The target is a protein from Sphingomonadaceae that contains a Phage-Barnase-EndoU-ColicinE5/D-RelE like nuclease 3 domain; the sequence used may cover just one domain.

Target sequence: MNDPNAKADVTELTPLDLGPLPVAKINAVLGSSLAAADAHFSIRAQSHSLVRHPADFELCRRYVGRIVSAPDYIGQAPGQADGFELIGEVPQEGAIILVAIKLRVDRAGRYIVASTYPIDRNKLERRLRKGFIKPA

Starting design: DEFKDGEGNVDEDEGMTPANEKELRALLELAPSMSLKEYKKLFKKVDSIFRAAAERAKAARAAQ

Co-folded model of the target and the binder:
């Protein structure tokens, strides 16, 4: 009765606690003053990512905790005041995954993962050249 | 644009039931095939599920 090729299965949208942000590295790159706290990936944030990036959501959810704990790149777009980005290379998947995080904490004192999605190599390199991201 | 929504809150996560989560996933799986007008209706339905979950969590906390 089980069909291993069924594509209807979607990862359960349960809240994820992602452990502490690397705030010392983030603050050094961004010139910010983030206090130590954990990051959290809510059901609503996961729903947003799934709707915007349905083909890639399962992959990104699998790696989001690893990327938050140990990003390869840290950055912030010009004029972006409310958030920043952590980026991880996942060469075994042929993927580069971006995790967007808000600069404020929720009512429980945890940083908010707003979204996660893949980017291509050209976008990564362009952001590096423009100084929007730096190696962590 | 990736920062505009997706914030969520603790009450929404605490009040989400398995039945609500299943309904939410079914709605979200429809989003890629929707017209623009149906997409707006989808988000209103999604918001109502989250609002109901948050109210459930608040009511449970107030009953302590």

The site centers on a helical stretch of the target, where nonpolar I43, L50, V51 and P54 lie among R44, S47, H48 and R52. Nearby target loops contribute nonpolar V10 and L13 and positively charged R104 and R107. The design is a 64-residue minibinder with a long, acidic N-terminal loop and two helices.

Each round compares a variant with the baseline, the best design so far, and all changes are to the binder. The structures, and the verdicts on whether binding rises, falls or holds, come from computation rather than measurement.

## Round 1: G6F/D11W/L28W

G6F/D11W/L28W is predicted to diminish binding sharply. In the baseline, loop residue G6 grazes the target, D11 forms a salt bridge with target R107, and L28 in helix 1 rests on target S47, L50 and V51. The variant cannot be placed reliably. Crowding by the aromatic rings or loss of the charge pair could be responsible.

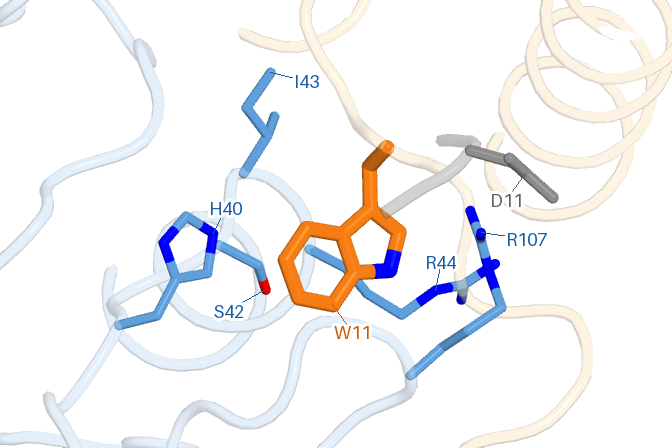
D11W overlaid on the baseline pose near target R44 and R107, with the old side chain gray, the new one orange and target residues blue. Only one of the repeated predictions is pictured each time, with dashes for its possible hydrogen bonds; the description keeps to bonds found in a majority of the models.

## Round 2: F3S

F3S is computed to be strongly unfavorable. The loop phenylalanine lies against target G83, F84, A100 and I101, a largely nonpolar patch. No dependable complex emerges with serine, which is probably too small to hold this end of the loop against the target.

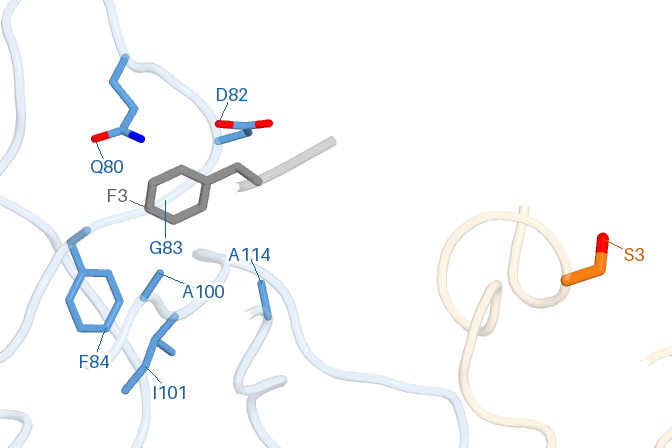
F3S overlaid on the baseline pose, with target G83, F84, A100 and I101.

## Round 3: F50V

With F50V, the design is predicted to bind far more weakly. F50 extends from helix 2 to cover target I43 and R44. The variant's position is uncertain, but valine presumably lacks the reach to do the same, and its branched shape is less suited to a helix.

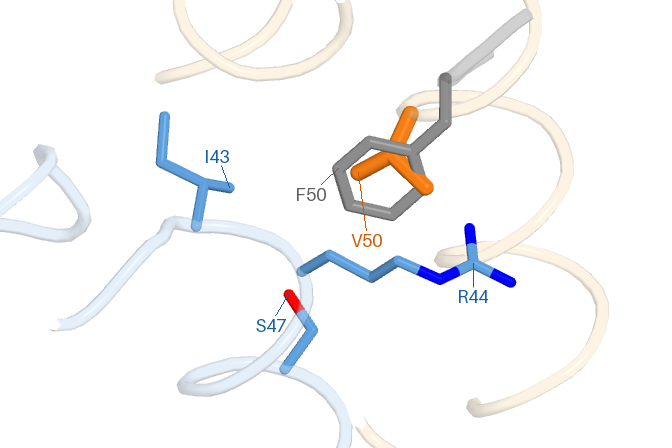
F50V beside target I43, R44 and S47.

## Round 4: P32L

P32L is predicted to be highly deleterious. P32, near the end of helix 1, touches target P54, and the leucine variant has no clear binding arrangement. Proline may help set the local backbone shape, though this small contact does not explain so large a loss.

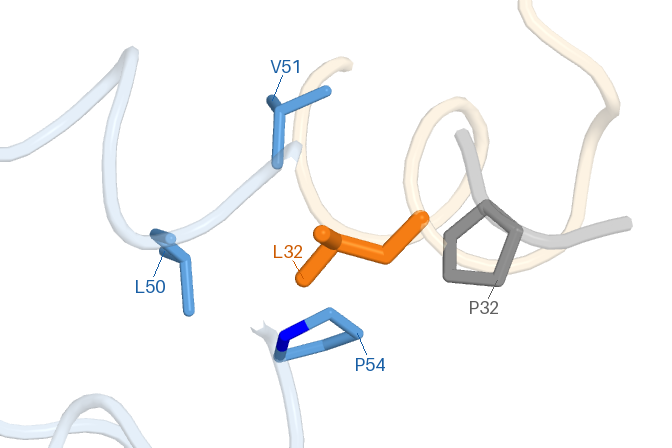
P32L on the baseline pose, near target L50, V51 and P54.

## Round 5: E2D/D5A/D11P

The loop changes E2D/D5A/D11P are predicted to diminish binding greatly. In the baseline, E2 pairs with target R52, hydrogen-bonds to H53 and leans on Y117; D5 meets target H48, and D11 pairs with target R107. No reliable pose remains. Shortening one acid, removing two and constraining the backbone with proline could each contribute.

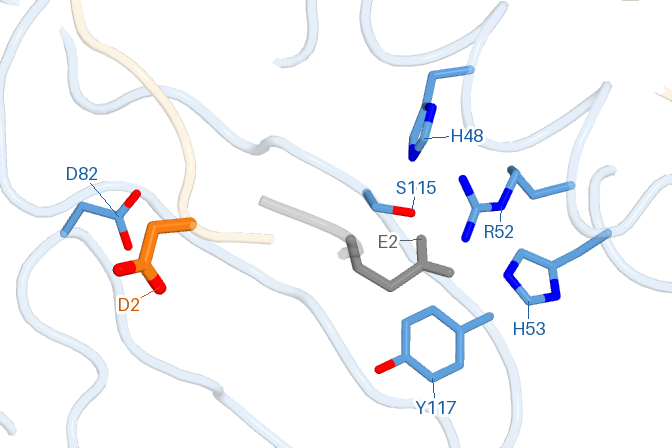
E2D on the baseline pose, with target R52, H53 and Y117.

## Round 6: E2Q/F3D/L24R

E2Q/F3D/L24R is computed to be very unfavorable. It neutralizes the partner of target R52, swaps the loop's aromatic ring for an acid, and puts a charge on helix 1 where L24 brushes target L13, I43 and S47. Charges beside nonpolar surfaces may be costly, but the complex is too uncertain to confirm this.

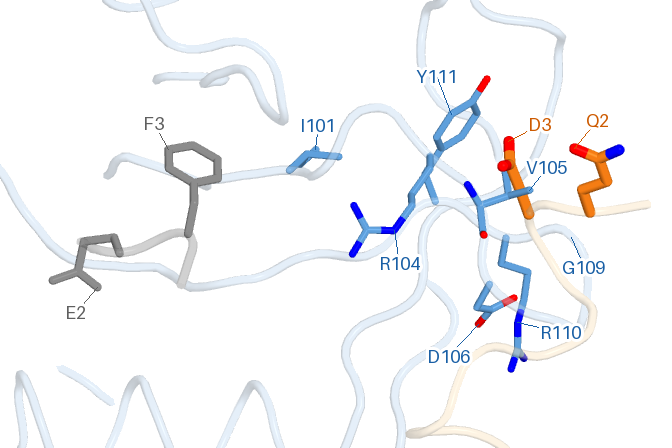
F3D and E2Q on the baseline pose, with target I101, R104, D106 and Y111.

## Round 7: G6D/E12G/E29K

The G6D/E12G/E29K variant is predicted to bind more weakly. In the baseline loop, G6 lies close to the target helix and E12 forms a salt bridge with target R44, while E29 in helix 1 touches target V10. Without a trustworthy pose, the effects of these three altered charges cannot be separated.

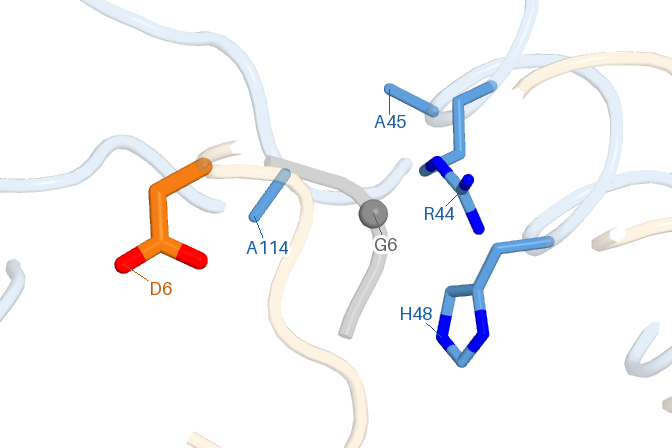
G6D overlaid on the baseline pose beside target R44, A45, H48 and A114.

## Round 8: L24Y

L24Y alone is predicted to be severely deleterious. Leucine makes only glancing contact with target L13, I43 and S47, yet with tyrosine the binder has no well-defined placement. A larger, polar-tipped ring may fit poorly there or disturb the binder's own packing. Light contact need not mean spare room.

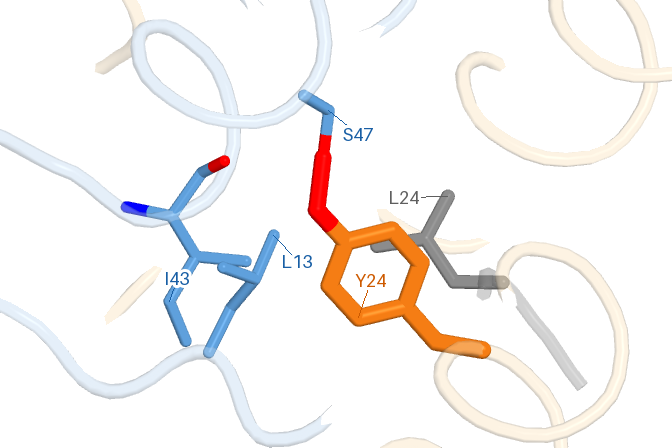
L24Y with target L13, I43 and S47.

## Round 9: F50Y

F50Y is predicted to diminish binding steeply. It adds just a hydroxyl to the ring covering target I43 and R44, but leaves no convincing model of the complex. The hydroxyl may clash or be buried without a partner; the contacts do not settle the cause.

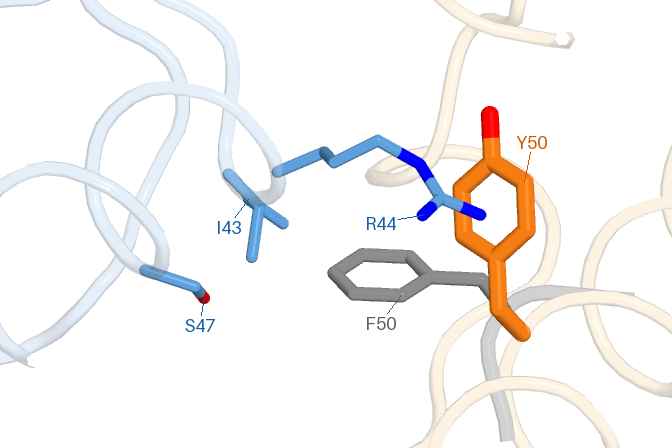
F50Y on the baseline pose beside target I43, R44 and S47.

## Round 10: F3H/G6I/R25L

Together, F3H/G6I/R25L is predicted to be neutral. H3 leaves the phenylalanine's patch and only skims target A114, S115 and Y117, while I6 settles against target R44, A45 and H48. In helix 1, L25 keeps contact with target V10 and L13 and adds T11. Binder L24 now presses on target L13, but E21 loses its hydrogen bond to that residue's backbone. New packing plausibly offsets the losses, and the baseline stays.

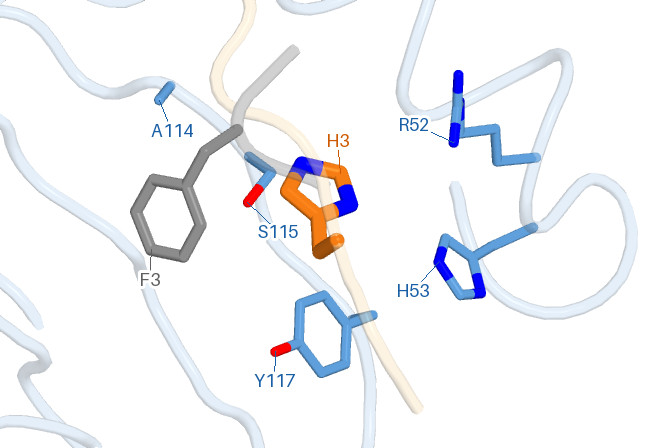
F3H near target A114, S115 and Y117, with the old binder overlaid on the new pose.

## Round 11: N9D/E12H/Y39R

N9D/E12H/Y39R is predicted to boost binding and becomes the baseline. In helix 2, Y39 simply rests on target V51, whereas R39 keeps that contact, reaches P54 and hydrogen-bonds to the V51 backbone. Arginine seems suited to this spot, with a stem that packs and a tip that can bond to carbonyls. In the loop, H12 lies against target R44 in place of the salt bridge, and D9 grazes target R107, where N9 has no steady contact.

The pose also shifts. Binder L42 and F43 meet target V51, and F43 also meets H48. Meanwhile E7 loses its salt bridge to target R104, and D13 lets go of target P15 and H40. The gain cannot be assigned to any one change.

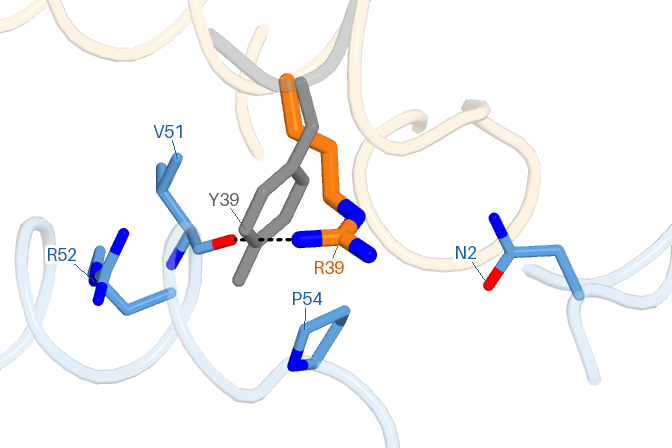
Y39R near target V51, R52 and P54, with the old binder overlaid on the new pose.

## Round 12: K4W/F43Y/V46H

K4W/F43Y/V46H is computed to be strongly unfavorable. In the baseline, F43 nestles against target H48, V51 and R52, its helix 2 neighbor V46 skims target S47, H48 and V51, and loop residue K4 brushes target R44. The variant's pose is unresolved. Added polarity and bulk facing V51 may be to blame, though the tryptophan could also matter.

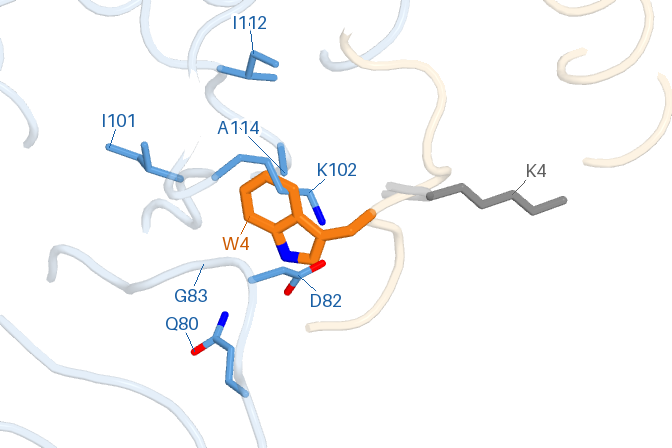
K4W on the baseline pose, with target D82, G83, I101 and I112.

## Round 13: D9Q/E29I/L42F

The design carrying D9Q/E29I/L42F is predicted to bind much more weakly. It loses a loop acid near target R104 and R107, gains a branched side chain where E29 meets target V10, and enlarges L42, which sits on target V51. Weaker charge pairing and crowding are both plausible, but there is no reliable structure to distinguish them.

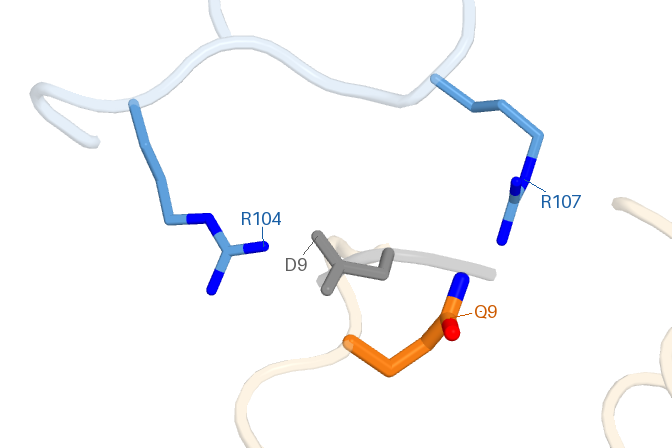
D9Q with target R104 and R107.

## Round 14: E21M

E21M is predicted to boost binding greatly and is carried forward. In the baseline from round 11, this helix 1 glutamate has no lasting target contact, whereas methionine lies against target I43. Its flexible, nonpolar chain probably helps bury the isoleucine, which binder D13 and F50 also touch. Farther along the helix, E29 gains contact with target K7. As the only change, E21M earns the credit.

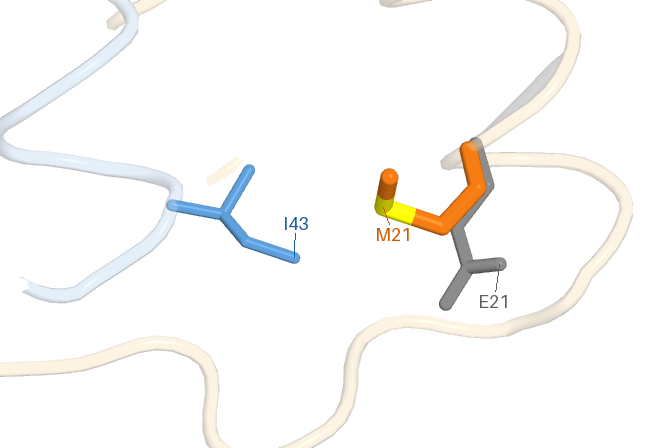
E21M beside target I43.

## Round 15: E29K/S33K/I49M

E29K/S33K/I49M is predicted to leave binding about the same and is not kept. K29 touches target V10, giving up the glutamate's contact with K7 and backbone hydrogen bond with A8. Nearby, position 33 moves from target P4 to K7, bringing like charges together, and binder P32 loses target A8. In helix 2, position 49 still has no steady contact, while D47 gains target H48. This edge of the interface appears to tolerate rearrangement.

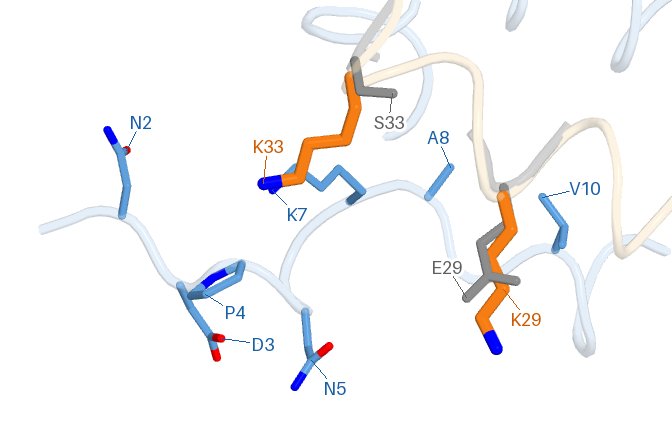
E29K and S33K with target P4, K7, A8 and V10.

## Round 16: D5Q/P32M/R61Q

The net effect of D5Q/P32M/R61Q is predicted to be neutral, so the baseline stands. Q5 trades a salt bridge with target R44 for a hydrogen bond and touches H48. M32 keeps target P54 and adds A55 but loses A6, K7 and A8, and binder E29 also releases K7 and A8. In helix 2, Q61 removes a positive charge beside target R107, which may compensate. The contrast with P32L could reflect methionine's flexibility, the accompanying changes or the different baseline.

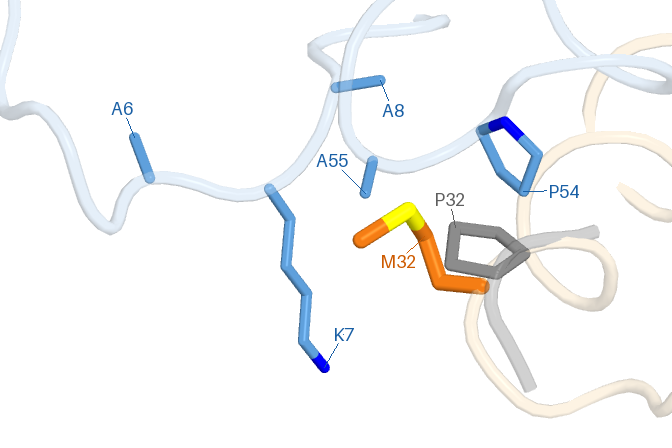
P32M among target A6, K7, A8, P54 and A55.

## Round 17: G6S/D11E/P18E

Binding is predicted to be essentially unchanged by G6S/D11E/P18E, which is not adopted. D11 pairs with target R104 in this baseline, and E11 preserves that bridge while shifting from target I112 toward R107 and the like-charged D106. S6 only brushes target R44, and position 18 in helix 1 has no steady contact either way. Retaining the charge at 11 may matter more than side-chain length.

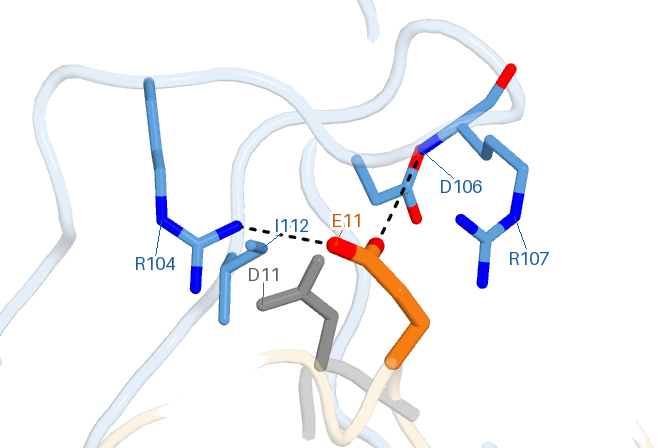
D11E with target R104, D106, R107 and I112.

## Round 18: F50Q

F50Q is computed to be unfavorable. Glutamine still meets target R44 and adds hydrogen bonds to S47 and H48, but no longer covers I43, and binder F43 loses contact with target R52. The polar bonds apparently do not repay the lost nonpolar packing.

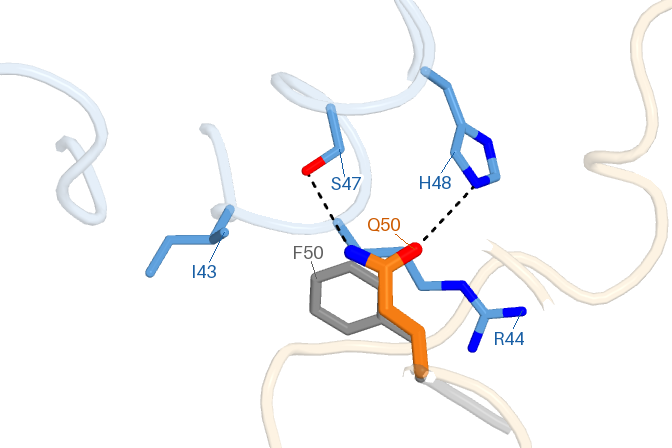
F50Q with target I43, R44, S47 and H48.

## The resulting design and what the target favors

The best design carries N9D/E12H/E21M/Y39R, from rounds 11 and 14, and is predicted to bind much more tightly than the start, with a confidently modelled interface.

Final sequence: DEFKDGEGDVDHDEGMTPANMKELRALLELAPSMSLKERKKLFKKVDSIFRAAAERAKAARAAQ

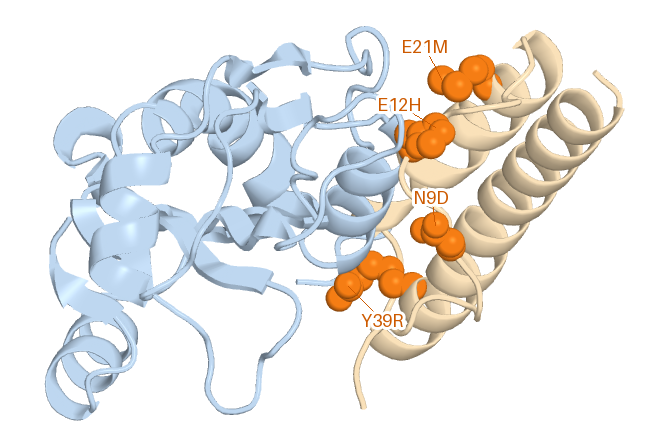
The whole final complex, with the target pale blue, the binder pale orange and side chains that differ from the start as orange spheres.

The predictions favor nonpolar cover along the target helix. Target I43 is best served by binder M21 and F50, and phenylalanine outranks valine, tyrosine and glutamine at 50. Binder L28 covers target S47 and L50, while L42 and F43 gather around target V51. R39 adds packing and backbone hydrogen bonds there, although its predicted benefit is seen only in combination.

Around this core, the models favor acids facing the target's arginines: binder D5 and D47 with R44, D9 and D11 with R104, and E14 with R107. Binder D13 and R25 add hydrogen bonds to the target backbone, and F3 ends up against target V51 and R52.

The predictions argue against serine at binder position 3, tyrosine at 24 and leucine at 32, each tested alone on the starting design. Extra bulk at 28, 42, 43 or 46 is also suspect, though only from combined changes. Positions 18 and 49, which make no steady target contact, appear more forgiving.